Student: The target is type-4 uracil-DNA glycosylase: MSFKKLKEKIMNCHNCSLWKKSGAPVLGEGAKNAQAMIVGQNPGKTEEKEGRPFIGRSGKFLDKIFEKHSLNREELYITNVVKHKTPNNRKPTKKEIKACMPYLLEEINLVQPEIVVLLGNVAQEIPREEGITYIETYHPAAALRFPKWREKFEEAFKSFKELYND

The starting minibinder is: SEEERERERLKEELRYIMEEYAYLKRKGGGASEEDRRQMRRLEKRMQDIFEYLEDDEEADLLAEAFEALLQ

Predicted structure:
Amino acid sequence: MSFKKLKEKIMNCHNCSLWKKSGAPVLGEGAKNAQAMIVGQNPGKTEEKEGRPFIGRSGKFLDKIFEKHSLNREELYITNVVKHKTPNNRKPTKKEIKACMPYLLEEINLVQPEIVVLLGNVAQEIPREEGITYIETYHPAAALRFPKWREKFEEAFKSFKELYND
Amino acid sequence: SEEERERERLKEELRYIMEEYAYLKRKGGGASEEDRRQMRRLEKRMQDIFEYLEDDEEADLLAEAFEALLQ
């Protein structure tokens, strides 16, 4: 499948009820041949309004971490497991995750990343593919609130950067 | 609103979780394997709640109070 066809399918997806409960879906963004992908849970209010992933509070924190490690956001591919905002920012249900998962797996197939960084509980439950290195850490919304969790988040990104430069 | 009531329920749950977590953490090396499993469950739940409350300023204050409990 091409990126064009994938985007069209996401924009017209009716596989769960979120399309009725939310605004437009938020597509993954970044380099189509990125060495690394960053995967979160689902878009928030800011992301839904602006049509871009990780640009709200969590996204701004993530950008600071990218800057600290000399990571260029545009060279990465950034996406979420679930493409729609959920009502009231609740965690997506298992049904919603299952319905949306095929799009994430196709994004991974199209990008062909060497590294996938999994942010938070939902992202960490995705199927693992042979040949990809997975790095797991907290979601930014949690990490930004505690020095200890922030430290672990930064350690994960240090490990990521070491592989990414390699 | 229903959203406001849910936010308040989650903040109340967060306060309870933080007290339980702090209690378990103070056991240190005396913590059982079940205590450690419970701490991991509480951490996962706190992550979900903080994600729900991403822009909530009271959640920031609760996180600061939690750090004080862990001293």
């Amino acid at each position: 499948m091409s990126f064009k066809k994938l985007k069209e399918k996401i924009m017209n997806c009716h596989n769960c009820s979120l399309w009725k409960k939310s605004g437009a879906p938020v597509l993954g963004e970044g380099a189509k041949n990125a060495q690394a992908m960053i995967v979160g849970q689902n878009p928030g209010k800011t992301e839904e309004k602006e049509g871009r992933p990780f640009i709200g509070r969590s996204g701004k924190f993530l950008d600071k971490i990218f800057e600290k490690h000399s990571l260029n956001r545009e060279e990465l591919y950034i996406t979420n497991v679930v493409k729609h905002k959920t009502p009231n920012n609740r965690k997506p249900t298992k049904k919603e995750i299952k319905a949306c998962m095929p799009y994430l797996l196709e994004e991974i197939n199209l990008v062909q990343p060497e590294i996938v960084v999994l942010l938070g509980n939902v992202a960490q439950e995705i199927p693992r593919e042979e040949g990809i290195t997975y790095i797991e850490t907290y979601h930014p919304a949690a990490a930004l609130r505690f020095p200890k969790w922030r430290e672990k988040f930064e350690e994960a990104f240090k490990s990521f950067k070491e592989l990414y430069n390699d | 609103s229903e959203e406001e009531r849910e936010r308040e329920r989650l903040k109340e749950e967060l306060r309870y979780i933080m007290e339980e977590y702090a209690y378990l953490k103070r056991k240190g090396g005396g913590a059982s394997e079940e205590d450690r499993r419970q701490m991991r469950r509480l951490e996962k739940r706190m992550q979900d709640i903080f994600e729900y409350l991403e822009d909530d300023e009271e959640a920031d204050l609760l996180a600061e109070a939690f750090e004080a409990l862990l001293q």

Tutor: Nothing here is measured; every structure and every effect on binding is a model's prediction.

Student: Can you tell me whether Y52→T makes this a weaker binder?

Tutor: Not weaker; it is predicted to be far stronger, and it becomes the running best. In the binder's second helix, Y52 lies against the target's N88, N89 and R90. T52 gives up that packing and has a backbone hydrogen bond with N89. A compact side chain probably lets the helix settle better against this target loop.

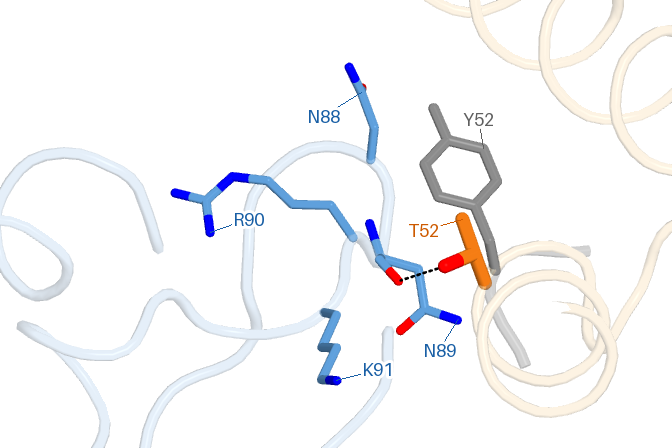
Y52→T beside target N88, N89, R90 and K91, with the old side chain gray, the new one orange and the target's residues blue. These views use one predicted model apiece and draw its polar contacts as dashes; the text goes by what most predictions agree on, which may be fewer bonds.

Student: Would E67→D be preferred over the running best?

Tutor: No; neither is predicted to bind better, so E67 stays. This third-helix residue rests on the target's P147. The shorter aspartate keeps the charge and also touches target F146, to no evident benefit.

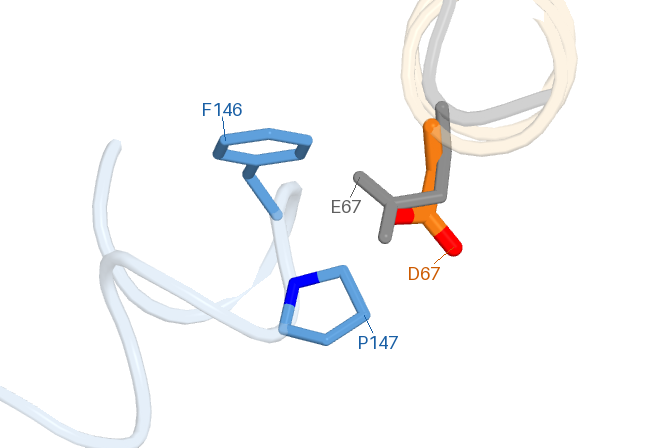
E67→D near target F146 and P147.

Student: Do E51→S, E54→W and D55→Q undermine what the running best does well?

Tutor: Yes, severely, in the prediction. In the second helix, S51 loses glutamate's packing on target H139 and A141. In the following loop, W54 loses the hydrogen bonds to target S58, while position 55 hardly reaches the target either way. The binder's D60 also loses its salt bridge to target R57. Removing two acids near the target's arginines may be costly, but no mutation is isolated.

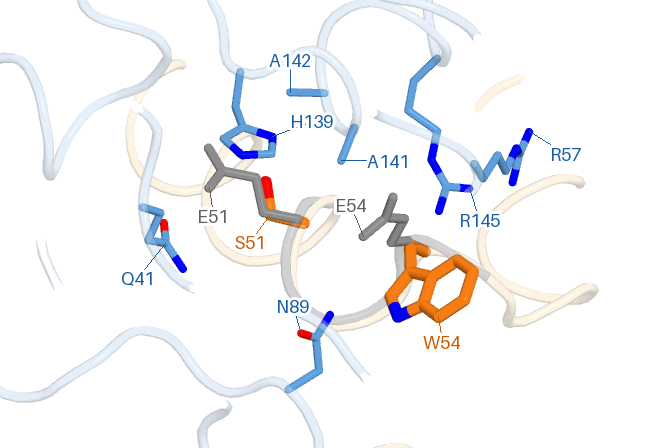
E54→W and E51→S with target R57, N89, H139, A141 and R145.

Student: With F50→L, D55→P and A63→L, does the design bind less well?

Tutor: Yes, much less well, by the model. L50, in the second helix, still packs on the target but loses its backbone hydrogen bond to R145 there. P55 makes no lasting contact, and third-helix L63 keeps target R145 but loses F146. Proline could distort the loop, or leucine could fit poorly at 63.

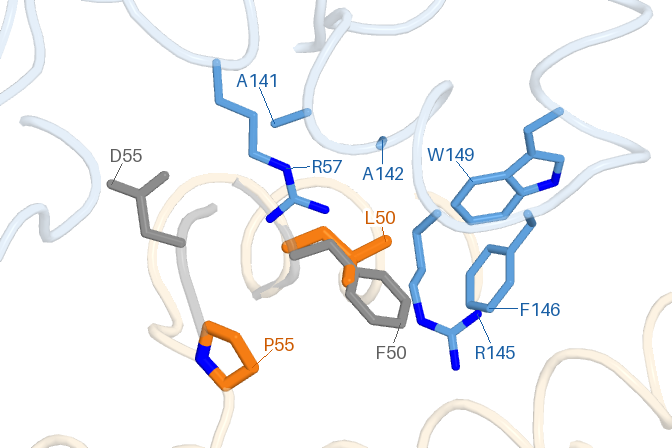
F50→L and D55→P with target R57, A142, R145, F146 and W149.

Student: Would E3→Y, E51→T and A59→Y hurt how the binder sticks?

Tutor: Yes, they are predicted to hurt. First-helix Y3 still touches target N88, and T51 retains glutamate's contacts. Third-helix Y59 newly reaches target R57, A141 and R145, but the binder's F50 loses target R145 and W149. The added ring may displace more useful contacts, though the three effects cannot be separated.

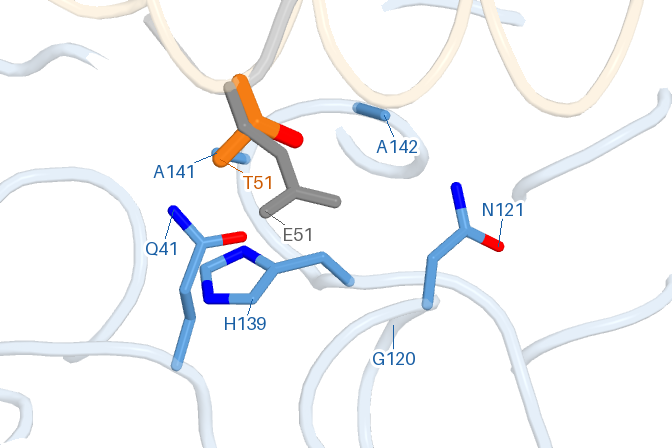
E51→T near target Q41, H139 and A141.

Student: I wonder whether D56→T weakens the binder.

Tutor: Yes, it is predicted to be far weaker. D56, in the binder's loop, only grazes target R145, and T56 has no stable contact. Yet the binder's L53 loses its backbone hydrogen bond to that arginine, and E54 loses hold of target R57. I infer that aspartate helps shape the loop or complements the nearby positive charge.

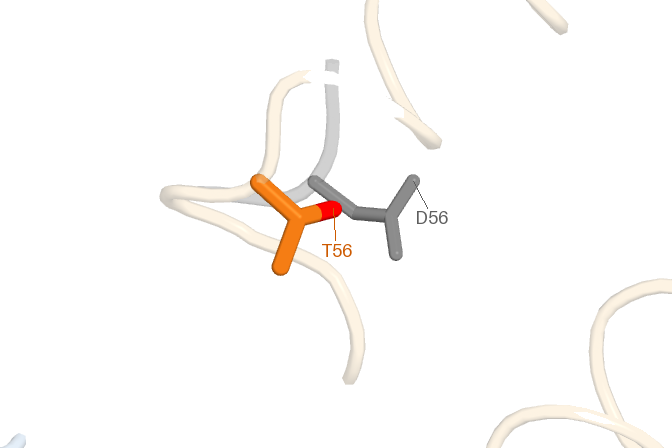
D56→T, with no target residue close enough to be drawn.

Student: Would a design with E51→D, T52→S and A63→Q be preferred?

Tutor: No, the running best is predicted to bind far better. The model cannot place this design reliably, so there are no new contacts to read. The original residues meet target N89, H139, A141, R145 and F146, and any of those contacts might be disturbed.

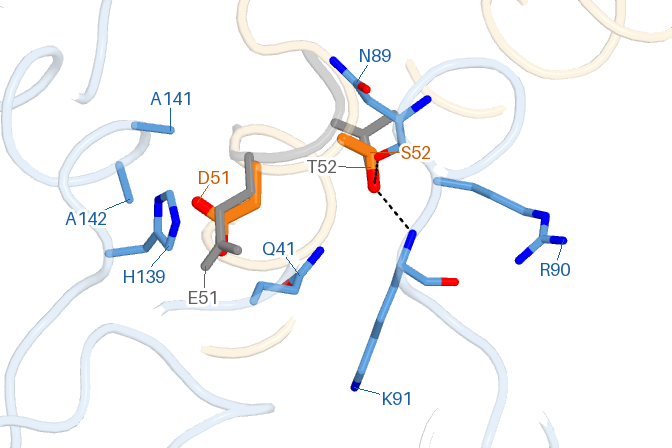
E51→D and T52→S with target N89, R90, H139 and A141.

Student: Does M46→Q undermine the running best?

Tutor: Yes, the predicted loss is large. M46, in the second helix, packs on target W149. Glutamine touches both W149 and F146, but the binder's F50 loses W149. A polar amide is probably a poor substitute for greasy methionine against these aromatic rings.

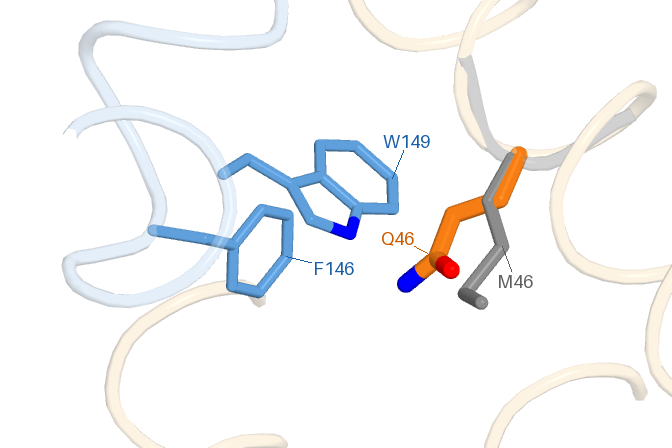
M46→Q beside target F146 and W149.

Student: Does the design with E3→Y, F50→L and A63→M bind less well?

Tutor: No, about as well in the model, and the running best stands. Y3 stays on target N88. L50 trades target F146 and W149 for A142 and keeps the backbone hydrogen bond to R145. M63 touches target R145 and F146, as alanine does. So leucine can serve at 50, at least in this company.

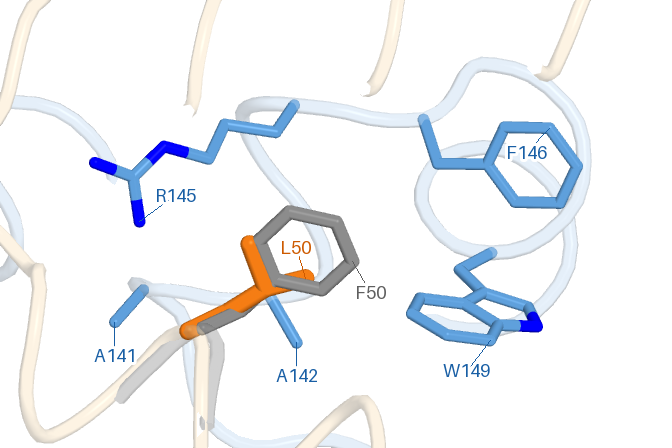
F50→L with target A142, R145, F146 and W149.

Student: Would E67→W hurt?

Tutor: No, the model expects no real effect, so it is not kept. Tryptophan retains target P147 and adds K148. With both a small acid and a large ring tolerated, this position seems peripheral.

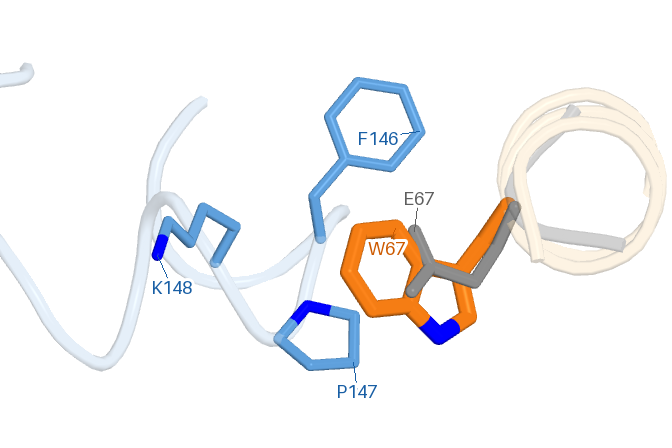
E67→W near target P147 and K148.

Student: Might T52→R make a weaker binder?

Tutor: Yes, a far weaker one, computationally. Arginine replaces the backbone hydrogen bond with target N89 by a bond to N88's backbone, and packs on N89 and R90. Like tyrosine, it may be too large here, and it brings positive charge close to target R90 and K91.

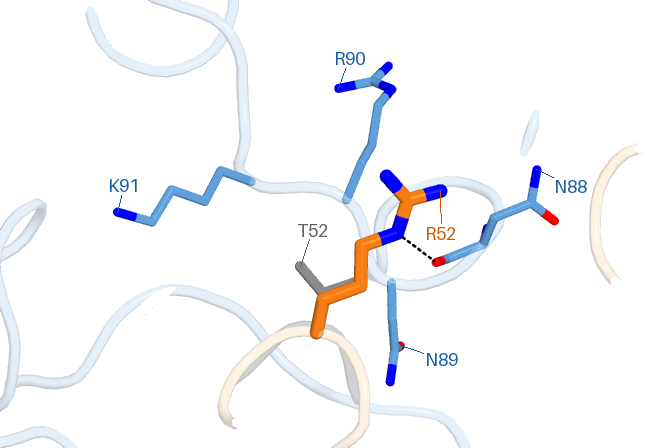
T52→R beside target N88, N89, R90 and K91.

Student: Would M46→P be preferred over the running best?

Tutor: No, the running best is far ahead in predicted binding. No dependable arrangement of the complex emerges. Proline removes the methionine that covers target W149, and it probably disrupts the helix because it lacks a backbone NH.

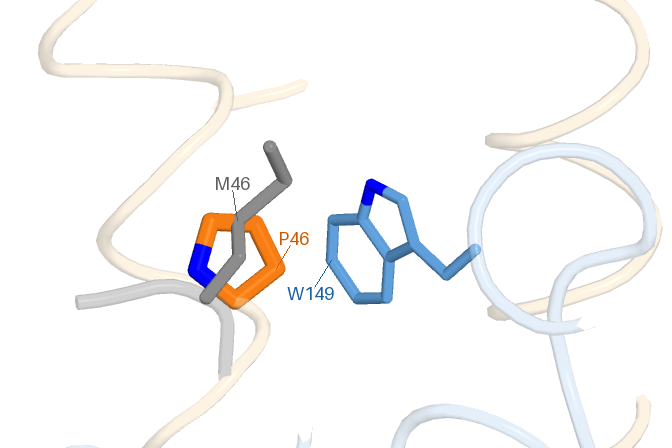
M46→P next to target W149.

Student: Do E43→Q, E51→D and E67→L undermine the interface?

Tutor: Yes, heavily, as modelled. Second-helix Q43 packs on target W149 but loses glutamate's hydrogen bond to it, and the binder's M46 loses that ring too. D51 exchanges packing on target A141 for a bond to A142's backbone, while L67 stays on target P147. Since 67 appears tolerant, I suspect the other two.

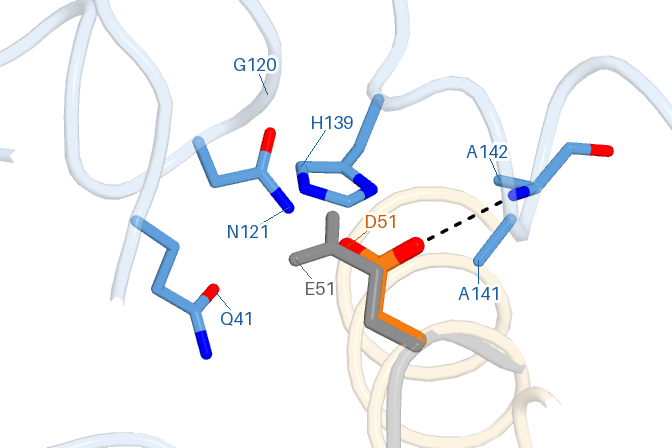
E51→D near target H139, A141 and A142.

Student: With E51→P, A63→K and F66→L, does the design bind less well?

Tutor: Yes, far less well by prediction, and its placement is too uncertain to give contacts. Proline may bend the second helix, lysine would face the positive target R145, and leucine replaces a third-helix ring that packs on target F146. Any could contribute.

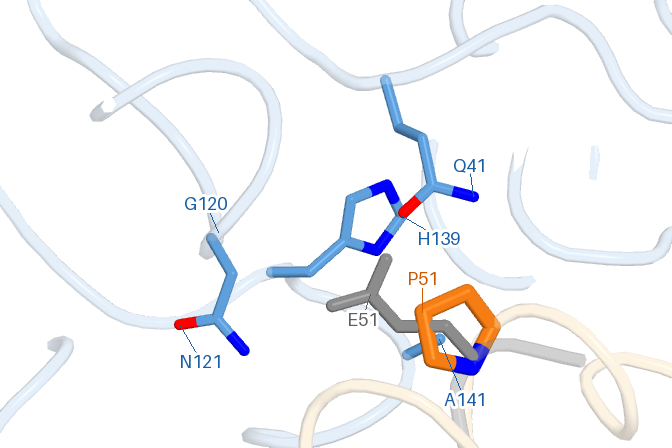
E51→P near target Q41, H139 and A141.

Student: Would E54→D hurt?

Tutor: Yes, it is predicted to hurt. Aspartate keeps the backbone hydrogen bonds with target R57 and R145, and one bond to S58. It loses packing on R57 and the bond to S58's backbone. The charge is unchanged, so glutamate's extra reach seems to matter.

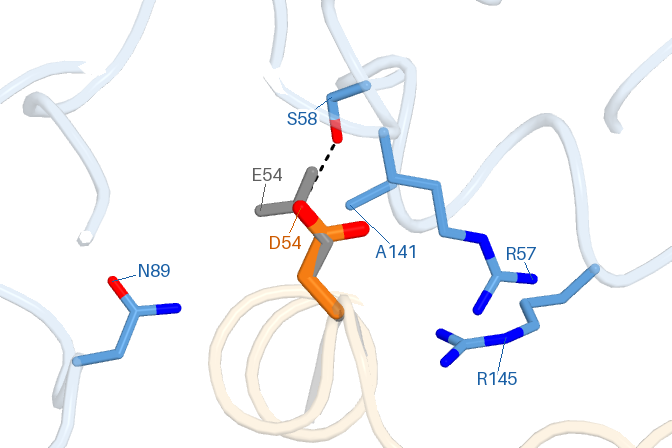
E54→D with target R57, S58, A141 and R145.

Student: Can you tell me whether A63→L alone weakens the binder?

Tutor: Yes, greatly, according to the model, which finds no trustworthy binding position. Alanine sits against target R145 and F146. Methionine is tolerated here alongside other mutations, so the trouble may be leucine's branched shape more than its size. It could also explain the loss in the earlier design containing L63.

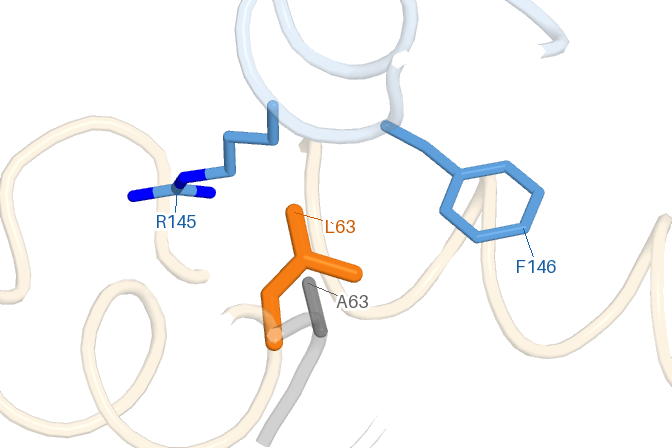
A63→L beside target R145 and F146.

Student: Would a design with E3→K, M18→F and F50→S be preferred?

Tutor: No, the running best is predicted to bind much better. K3 still touches target N88, and first-helix F18 packs on target F146, which methionine only brushes. S50 keeps its backbone bond to target R145 and touches A142, but no longer packs on R145, F146 or W149. Losing that hydrophobic cover is a plausible cause, though it is not isolated.

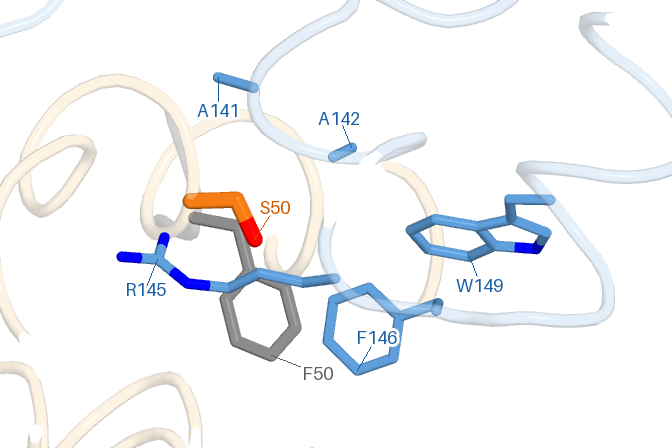
F50→S with target A142, R145, F146 and W149.

Student: Do K44→R, Q47→E and E51→V undermine the running best?

Tutor: No, they are predicted to build on it, and this design becomes the running best. All three lie in the second helix. R44 keeps the backbone hydrogen bond to target N121 but loses lysine's other bond to it. E47 stays on target Y138 and A142, leaves W149 and gains a hydrogen bond to H139's backbone. V51 keeps target N89 and H139 but leaves A141. The new bond may help, as may removing a charge from a close-packed spot, but the credit belongs to the set.

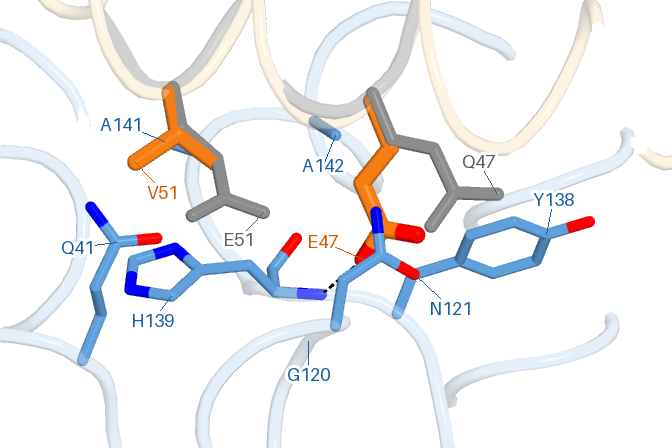
Q47→E and E51→V with target N121, Y138, H139, A141 and A142.

Student: Does V51→F bind less well than this running best?

Tutor: Yes, less well in the prediction, so valine stays. The ring adds packing on target Q41, N42, N89 and A141, but the binder's D48 loses packing on target N121, and T52's bonding to target N89 rearranges. The extra bulk probably nudges the helix out of place.

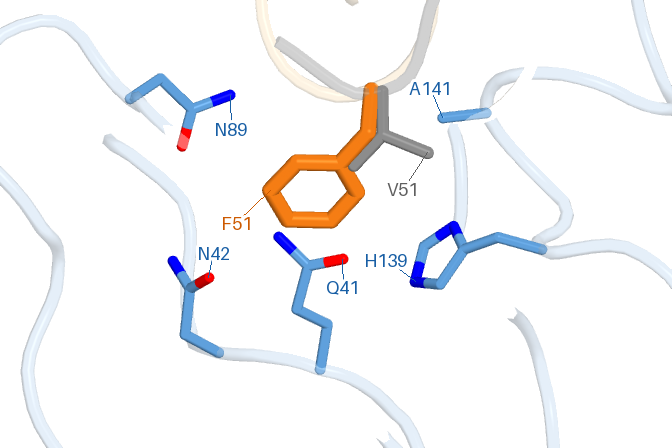
V51→F with target Q41, N42, N89, H139 and A141.

Student: Which design is best overall?

Tutor: The one carrying Y52→T, K44→R, Q47→E and E51→V, which is predicted to bind far better than the start: SEEERERERLKEELRYIMEEYAYLKRKGGGASEEDRRQMRRLERRMEDIFVTLEDDEEADLLAEAFEALLQ

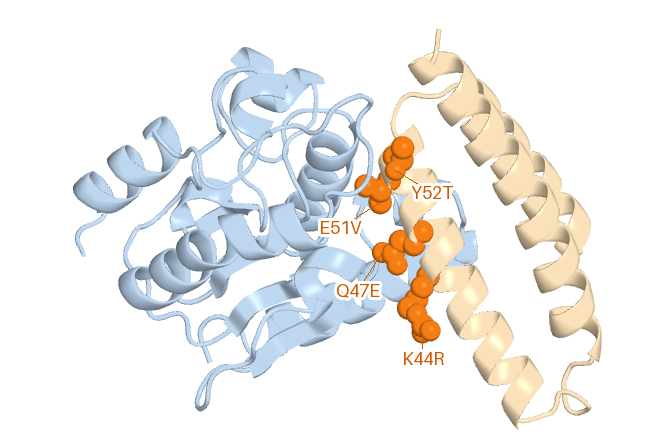
The final complex, with the target pale blue, the binder pale orange and the side chains that differ from the start as orange spheres.

Student: What does this target want from a binder?

Tutor: The predictions favor a second helix that fits closely, with compact threonine at 52 against target N89, and valine at 51 together with R44 and E47 near target N121, Y138 and H139. They favor hydrophobic side chains at 46 and 50, facing the target's W149 and F146, and alanine at 63, with methionine tolerated in one combination. Around target R57, S58 and R145, they favor full-length glutamate at 54 and aspartate at 56. The binder's D48 and D60 form salt bridges, to target K91 and to those two arginines respectively, though neither is varied. Position 67 is permissive.

The predictions disfavor tyrosine or arginine at 52, phenylalanine at 51, glutamine at 46, leucine at 63 and proline within the second helix. Several designs gain contacts and still lose predicted binding, so fit seems to count for more than simply touching more of the target.